The target is the bacterial Activator of Hsp90 ATPase homologue 1/2-like C-terminal domain-containing protein.

Target sequence: MTASTQHELVLVREFDAPREKIYKAWTDPDLMKQWFVPRPWGVAEATLDVRAGGSSVIVMQDPEGNQYPNRGVYLEIVKNEKIVFTDAYTSAWEPAEKPFFTGVILLEDLGNGRTKYTAKALHWRAEDKETHEKMGFHEGWGKAADQLAELLAKM

Starting minibinder sequence: MKLSKEEKRAAIPILKREERKKMKELRRKLREMFGEDEEKINLMFFFGLVLEIAEISAAIQKLEKELRQ

In silico complex, binder last:
């Protein structure tokens, strides 16, 4: 029995790329700028301290130049295998007033240069999961995954 | 089927109006869910709405580019 099965949204993809490229796309700020947000929105700046307890700041930007900082903390990093991040805390371990989800990225080697990519959003309450899904988790995170596949093909 | 130049010119202001409307909706939802503190937002939660807006923006950019050619 796990609470995550009641409050989790999951996206699964198979990429024609090794785990190392996908991990780099998630952890290199210059690569993240190329795929992370549905175009023509983008990432203006990313500062990623990729380690357990390290801060993550991704400044998203709309086509008019308005900026939307997205702040989080990494909870677990296993090179080329797993990235866990959350909006529940700042890097100083101050609890956020309104946390929304913890993200889990799993990269499984399928052989022959292919990877099974699993992206999960874990929520504390069923209501938050339902709201996130209604706000288009599958469509939005799916679009980002499509853009990631495009980037991987040219790396 | 390809739009005429006149149809493209007529579509752009309509799309721009819809884009502004959806941007206002996004900003309202961000305020309702995260409050007025912009340092504590999580836009990834709204990537579906961002995608809807992005598709409109891309359509506008495509039409504007085609009219310049």

All structures and outcomes here are computational, coming from prediction rather than from an assay.

The first variant mutates binder Phe47 to Pro and Gln61 to Met, and is computed to be favorable. At the start of the binder's second helix, Phe47 lies against target Val37, Met60, Gly140 and Trp141, whereas proline meets target His132, Met135 and Gly136. Proline often suits the first turn of a helix, and its compact ring may fit well here. Met61 keeps the glutamine's contact with target Pro40. Neither mutation can be credited alone, and both pass into the new parent.

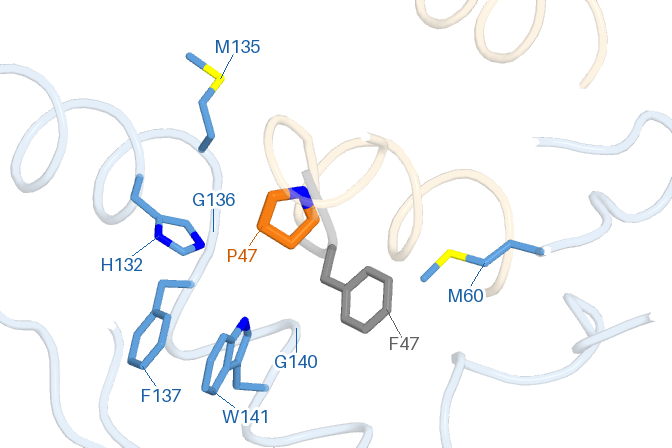
Binder Phe47 to Pro, with the old side chain gray, the new one orange and target residues blue, including His132, Met135, Gly136 and Trp141. Dashes in these pictures mark polar contacts in a single prediction; the description keeps to bonds found in a majority of the models.

Mutating Phe34 to Tyr and Ser57 to Gln in this parent is computed to be neutral. In the first helix, Phe34 rests on target Lys98, which tyrosine only grazes. In the second, Gln57 retains the serine's contacts with target Pro40 and Pro63 and adds a hydrogen bond to target Trp41. Binder Val50 loses its backbone hydrogen bond to that tryptophan, so gains and losses may cancel. The parent is kept.

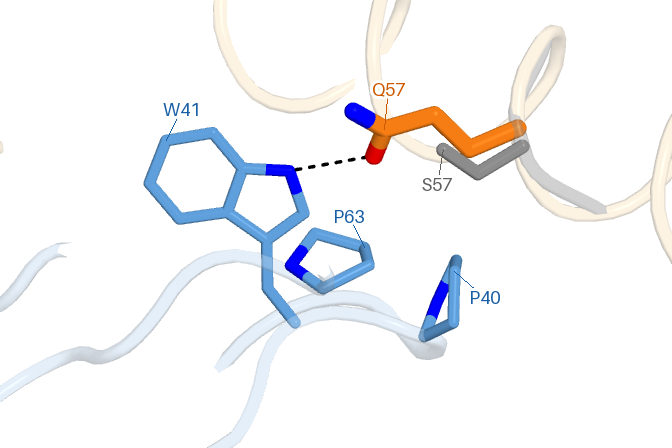
Binder Ser57 to Gln, beside target Pro40, Trp41 and Pro63.

Arg27 to Leu with Leu30 to Tyr, both in the binder's first helix, is computed to be unfavorable. Position 27 trades a salt bridge with target Asp62 for contact with target Tyr68, while position 30 leaves Tyr68 and finds no stable partner. The hydrogen bond from binder Asn42 to target Asp87 also disappears. Tyrosine may be too bulky for the leucine's place, although the two mutations are not separated.

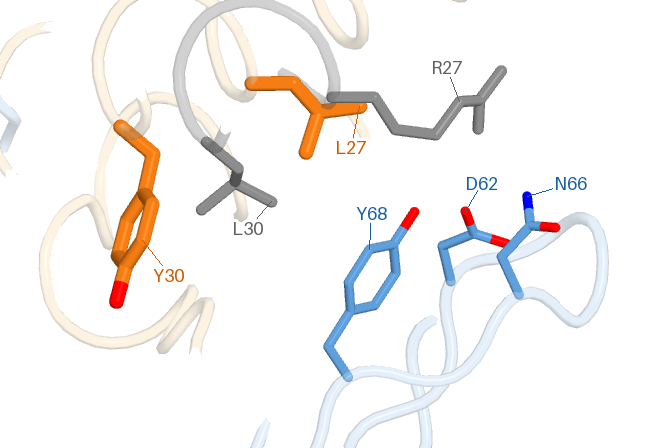
Binder Arg27 to Leu and Leu30 to Tyr, with target Asp62, Asn66 and Tyr68.

No appreciable change is computed for binder Lys40 to His with Pro47 to Ala, and the parent stands. In the loop between the helices, Lys40 forms a salt bridge with target Glu97, whereas histidine lies against target Thr90. Alanine touches target Gly140 in place of His132, Met135 and Gly136. Its acceptance suggests that compactness at position 47 may matter more than the proline ring itself.

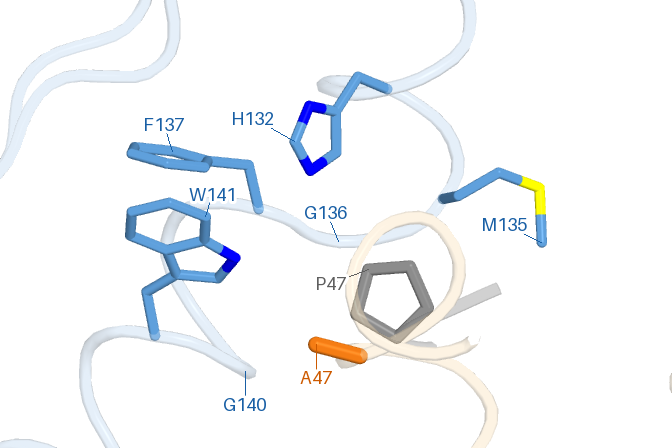
Binder Pro47 to Ala, among target residues including His132, Met135, Gly136 and Gly140.

The variant carrying binder Met23 to His and Leu51 to Tyr is computed to be strongly unfavorable. Met23, in the first helix, lies along target Asp62, Pro63 and Glu64; histidine meets target Trp41 and hydrogen-bonds to Asp62 and Tyr68. Leu51, in the second helix, fits among target Pro38, Glu139 and Lys143, of which tyrosine keeps only Lys143. The new polar bonds may be outweighed by poorer packing at position 51, or by the loss of the bond between binder Asn42 and target Asp87.

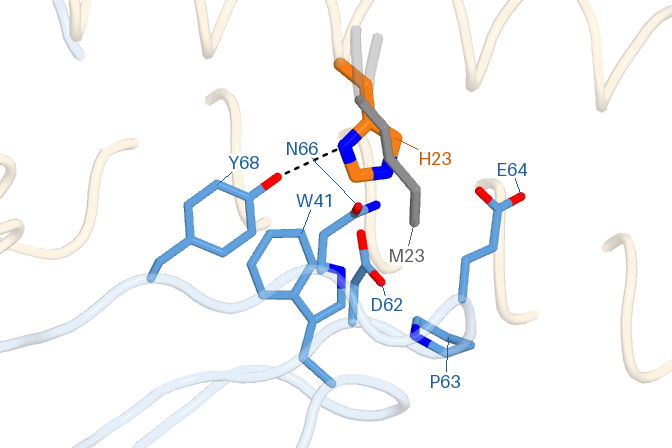
Binder Met23 to His, near target Trp41, Asp62, Pro63, Glu64 and Tyr68.

On its own, binder Phe34 to Ser is computed to be unfavorable. The phenyl ring packs against target Lys98, while serine scarcely reaches that residue or the adjacent Glu97. Since the earlier variant with tyrosine is tolerated despite only light contact, the benefit may come from aromatic bulk in this part of the first helix as much as from the lysine contact itself.

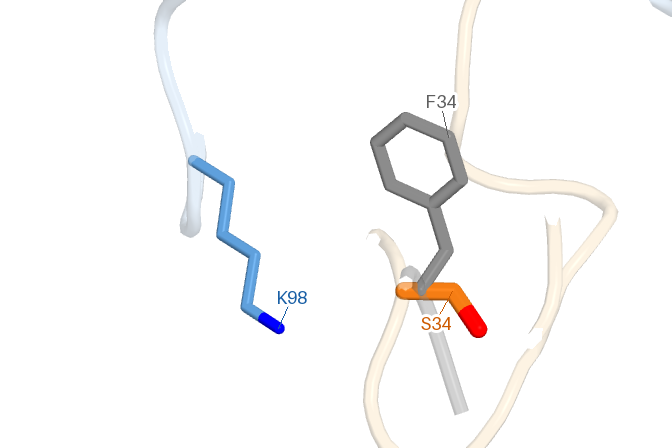
Binder Phe34 to Ser, next to target Lys98.

A strongly unfavorable effect is computed for binder Leu51 to Ile with Ser57 to Glu. Isoleucine keeps target Pro38 and Lys143 but exchanges Glu139 for Gly140. Glu57 stays on target Pro40 and Pro63 and hydrogen-bonds to Trp41, which loses its contact with binder Leu43. Glutamine makes the same contacts at position 57 in a neutral variant, so suspicion falls on the added negative charge or on the β-branched shape of Ile51.

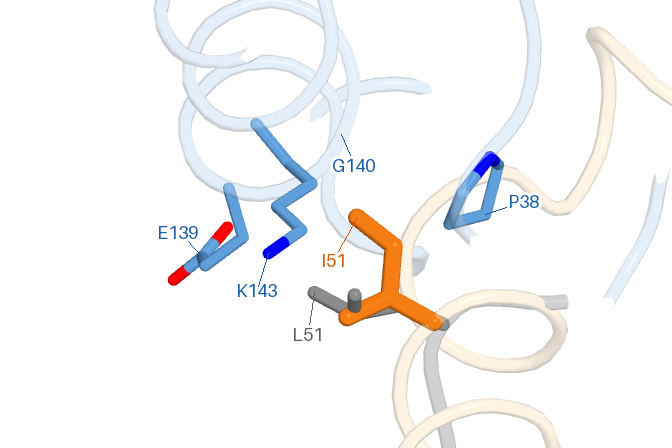
Binder Leu51 to Ile, with target Pro38, Glu139, Gly140 and Lys143.

Phe45 to Met, in the binder's connecting loop, is computed to be neutral and is not retained. Both side chains lean on target Phe100, which suggests that a nonpolar surface suffices there without a second aromatic ring. The flanking binder residues Met44 and Phe46 gain contacts with target Phe36 and Met135, respectively, to no evident benefit.

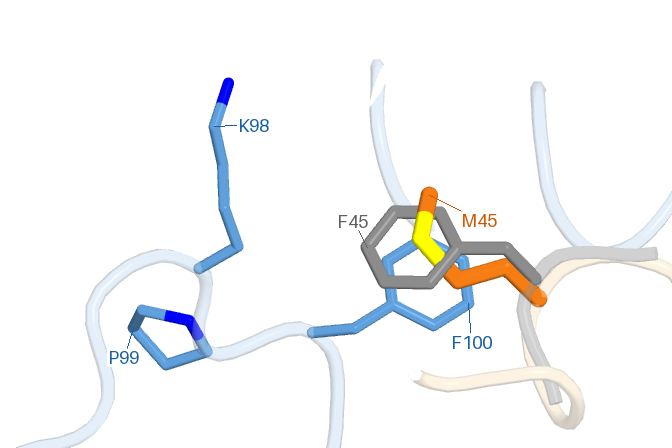
Binder Phe45 to Met, alongside target Lys98, Pro99 and Phe100.

Mutation of Glu38 to Gln in the same loop is computed to make little difference. Glutamate only brushes target Pro69, while the amide of glutamine can donate a hydrogen bond and forms one with the backbone of target Gln67. The salt bridge from binder Arg27 to target Asp62 is lost. A polar bond that competes with water may add little, and the parent is unchanged.

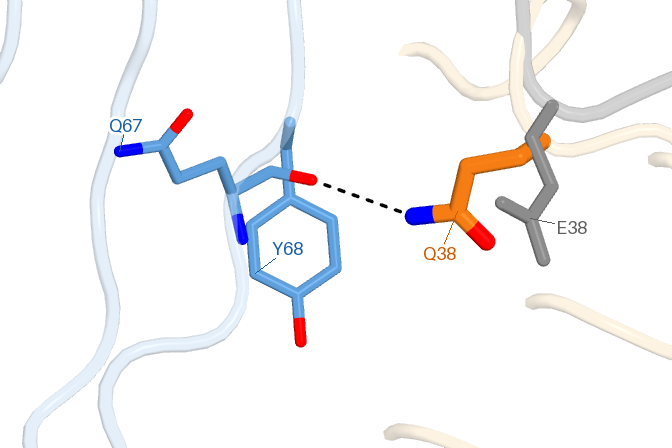
Binder Glu38 to Gln, near target Gln67 and Tyr68.

Binder Phe45 to Pro is computed to be favorable and gives the next parent. Proline preserves the contact with target Phe100, while binder Lys29 and Phe46 gain target Met135, and binder Pro47 exchanges Met135 for target Trp141. Phenylalanine, methionine and proline all reach Phe100, so the advantage plausibly comes from proline restricting the loop backbone to a suitable shape. Binder Arg27 again loses its salt bridge, which therefore appears dispensable.

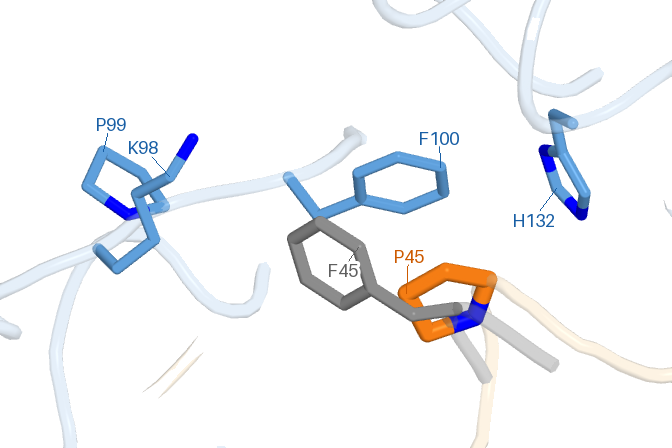
Binder Phe45 to Pro, with target Lys98, Pro99, Phe100 and His132.

Together, the binder loop mutations Glu39 to Asp and Leu43 to Phe are computed to be strongly unfavorable. Glu39 forms a salt bridge with target Arg71, but aspartate, one methylene shorter, holds no lasting contact. Phe43 keeps the leucine's contacts with target Trp41, Met60 and Tyr68 and its backbone hydrogen bond to Asn70, yet binder Met44 parts from target Trp141. The broken ion pair, crowding by the larger ring, or both could be responsible.

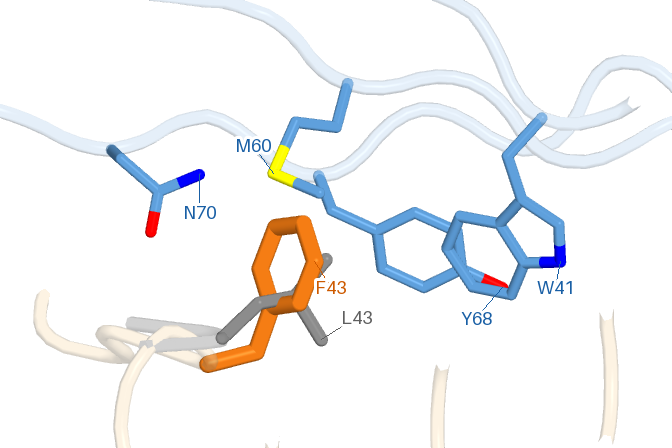
Binder Leu43 to Phe, among target Trp41, Met60, Tyr68 and Asn70.

When binder Asn42 is changed to Gly and Leu49 to Gln, the result is computed to be markedly unfavorable. Glycine cannot replace the asparagine's hydrogen bond to target Asp87 and only skims target Pro69 and Asn70. Binder Glu39 also loses target Arg71, and binder Met44 its backbone hydrogen bond with target His132, consistent with a loosened loop. In the second helix, Gln49 sits more fully against target Met135 than leucine does, though its own effect is unresolved.

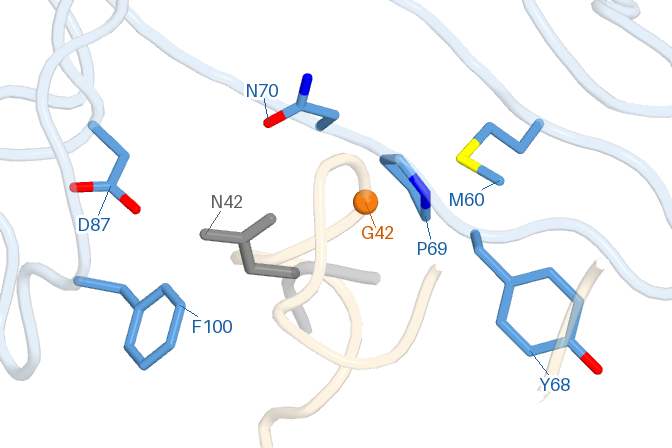
Binder Asn42 to Gly, with target residues including Pro69, Asn70 and Asp87.

Binder Met33 to Phe combined with Phe46 to Leu is computed to be unfavorable. In the first helix, Met33 lightly touches target Lys98, Phe100 and Thr131; phenylalanine packs against the first two and adds a backbone hydrogen bond with Lys98. In the loop, position 46 leaves target Met135 for Pro38, Gly140 and Trp141, while binder Lys29 and Phe34 lose their respective contacts with target Met135 and Lys98. This suggests a rearranged interface whose new contacts do not repay the old.

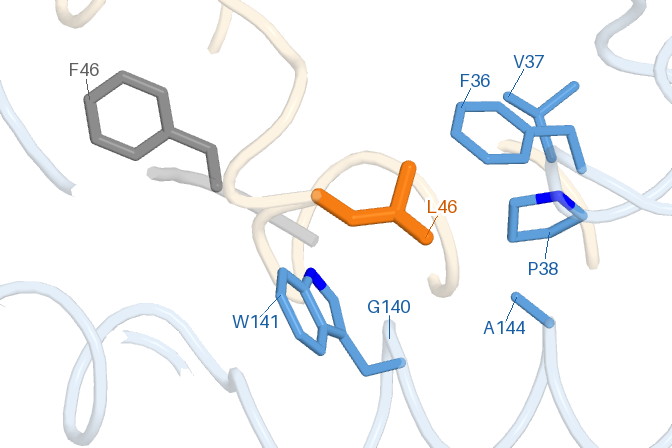
Binder Phe46 to Leu, with the old binder overlaid on the new pose, near target Pro38, Gly140 and Trp141.

For binder Leu30 to Lys with Ser57 to Thr, the computed effect is unfavorable. Leucine lies against target Tyr68, which lysine hardly touches. Threonine keeps the serine's contact with target Pro40 and adds Pro63. Both variants that replace Leu30 give up its packing on Tyr68 and fare worse, pointing to a preference for leucine beside that ring, although each carries a second mutation.

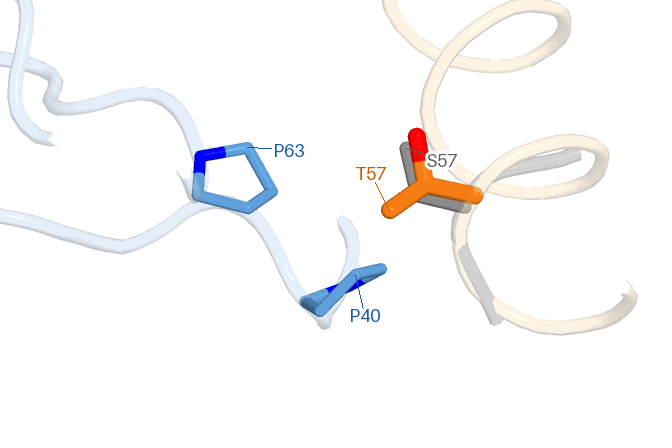
Binder Ser57 to Thr, beside target Pro40 and Pro63.

The single binder mutation Lys40 to Asn is computed to be neutral and is not carried forward. A hydrogen bond to target Glu97 replaces the salt bridge with the same residue. Taken with the histidine variant, this implies that the loop does not need a positive charge here.

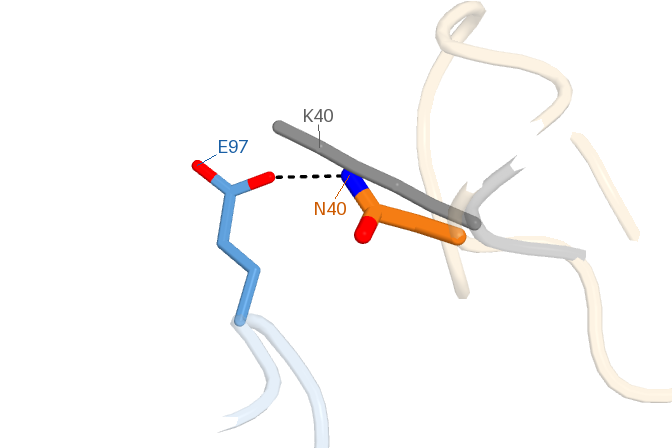
Binder Lys40 to Asn, next to target Glu97.

Ala54 to Leu, in the binder's second helix, is computed to be strongly unfavorable. The alanine methyl group sits against target Pro38, but with leucine the binder cannot be placed reliably, so no new contacts can be described. A reasonable inference is that the helix approaches the target too closely here to admit the larger side chain.

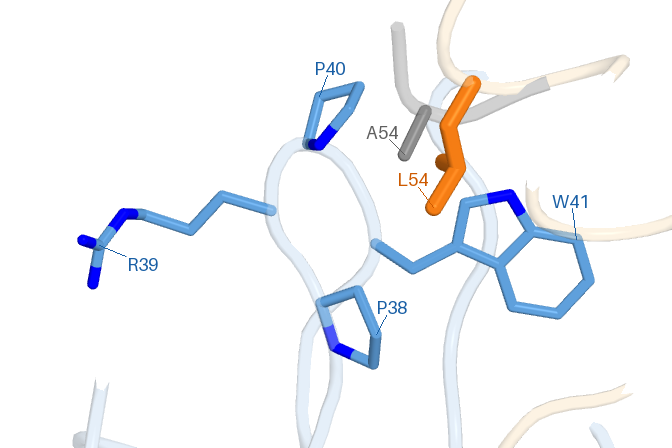
Binder Ala54 to Leu, with target Pro38, Arg39, Pro40 and Trp41.

Changing binder Met33 to Ser and Phe34 to Leu is computed to be unfavorable. Of the methionine's light contacts, serine retains only that with target Lys98. Leu34 loses the phenylalanine's hold on this lysine without finding another partner, and binder Met44 loses target Trp141. The result agrees with a preference for an aromatic residue at position 34, though Ser33 may share the cost.

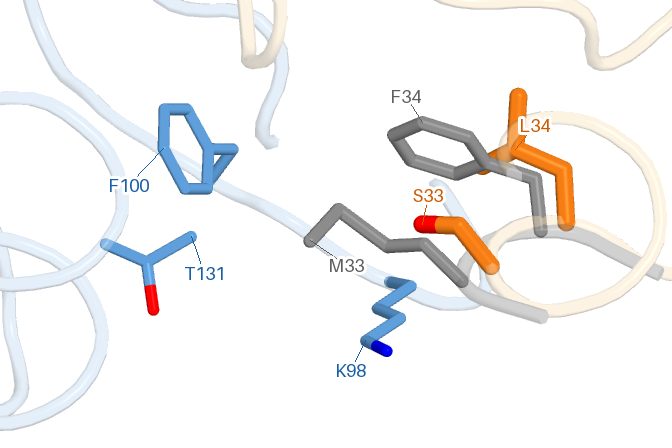
Binder Met33 to Ser and Phe34 to Leu, near target Lys98, Phe100 and Thr131.

Glu25 to Arg with Met33 to Arg, both in the binder's first helix, is computed to be favorable, and this variant becomes the parent. Where methionine makes only glancing contacts, Arg33 forms a salt bridge with target Asp128 and a hydrogen bond to the backbone of target Pro99, despite the like charge of target Arg125 nearby. Position 25 goes from having no stable partner to grazing target Met135. The contacts make Arg33 the likelier contributor, but no variant isolates it.

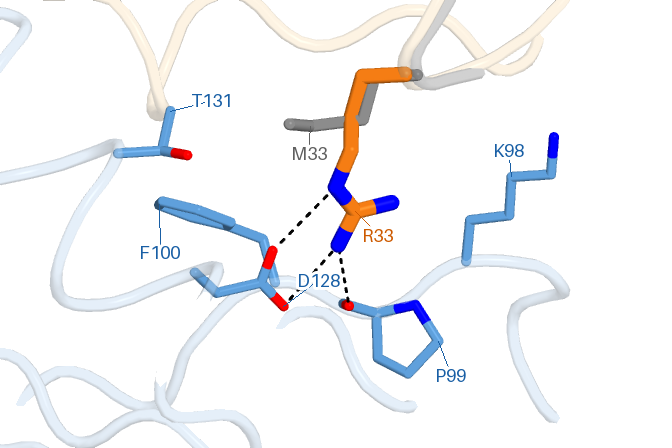
Binder Met33 to Arg, with target Lys98, Pro99, Phe100, Asp128 and Thr131.

Binder Ser4 to Asn with Ala10 to Ile is computed to be neutral, leaving the parent in place. Position 4 lies in the N-terminal loop and position 10 in the first helix. Neither engages the target consistently before or after mutation, which probably explains their tolerance.

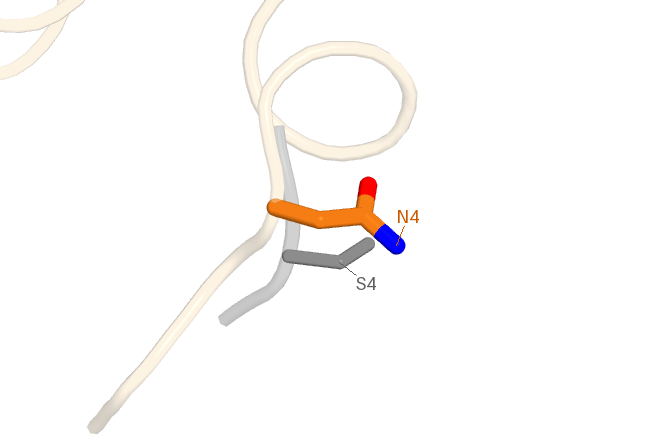
Binder Ser4 to Asn, with no target residue near enough to be drawn.

The best design overall carries Glu25 to Arg, Met33 to Arg, Phe45 to Pro, Phe47 to Pro and Gln61 to Met. It is computed to be far more favorable than the starting design, and its interface is predicted with confidence.

Final sequence: MKLSKEEKRAAIPILKREERKKMKRLRRKLRERFGEDEEKINLMPFPGLVLEIAEISAAIMKLEKELRQ

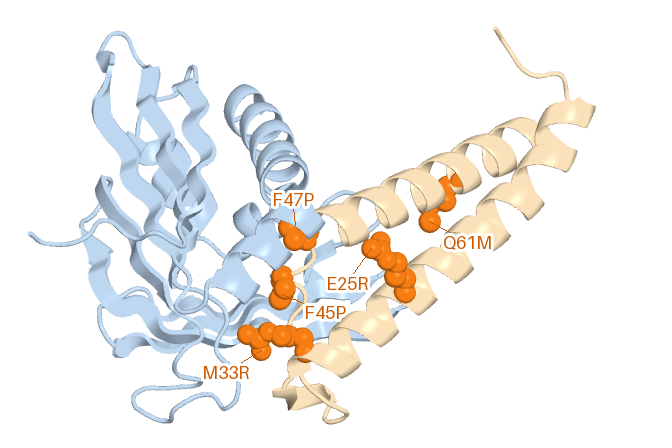
The whole final complex, with the target pale blue, the binder pale orange and side chains that differ from the start shown as orange spheres.

Against this target, the predictions favor a binder with a largely nonpolar, probably well-ordered loop between its helices. Binder Leu43 lies against target Trp41, Met60 and Tyr68, binder Met44 against target Phe101 and Trp141, and binder Phe46 against target Thr131 and Met135. Proline is preferred at position 45, and a compact residue, proline or alanine, appears to suit position 47. Binder Glu39 and Asn42 supply polar links to target Arg71 and Asp87 that seem worth preserving.

On the first helix, the predictions favor Leu30 against target Tyr68, an aromatic residue at position 34, and Arg33 reaching target Asp128, the last tested only alongside binder Arg25. On the second, they favor Leu51 and the small Ala54 around target Pro38. Binder positions 4, 10, 38 and 40 tolerate the substitutions tried.

The clearest changes to avoid, each tested alone, are a bulky leucine at position 54 and a small polar serine at position 34. Paired mutations also argue, less directly, against shortening Glu39, placing glycine at 42, enlarging Leu43, introducing glutamate at 57, or replacing Leu30, Phe46 or Leu51. An added hydrogen bond does not by itself promise better predicted binding, particularly when existing packing is lost with it.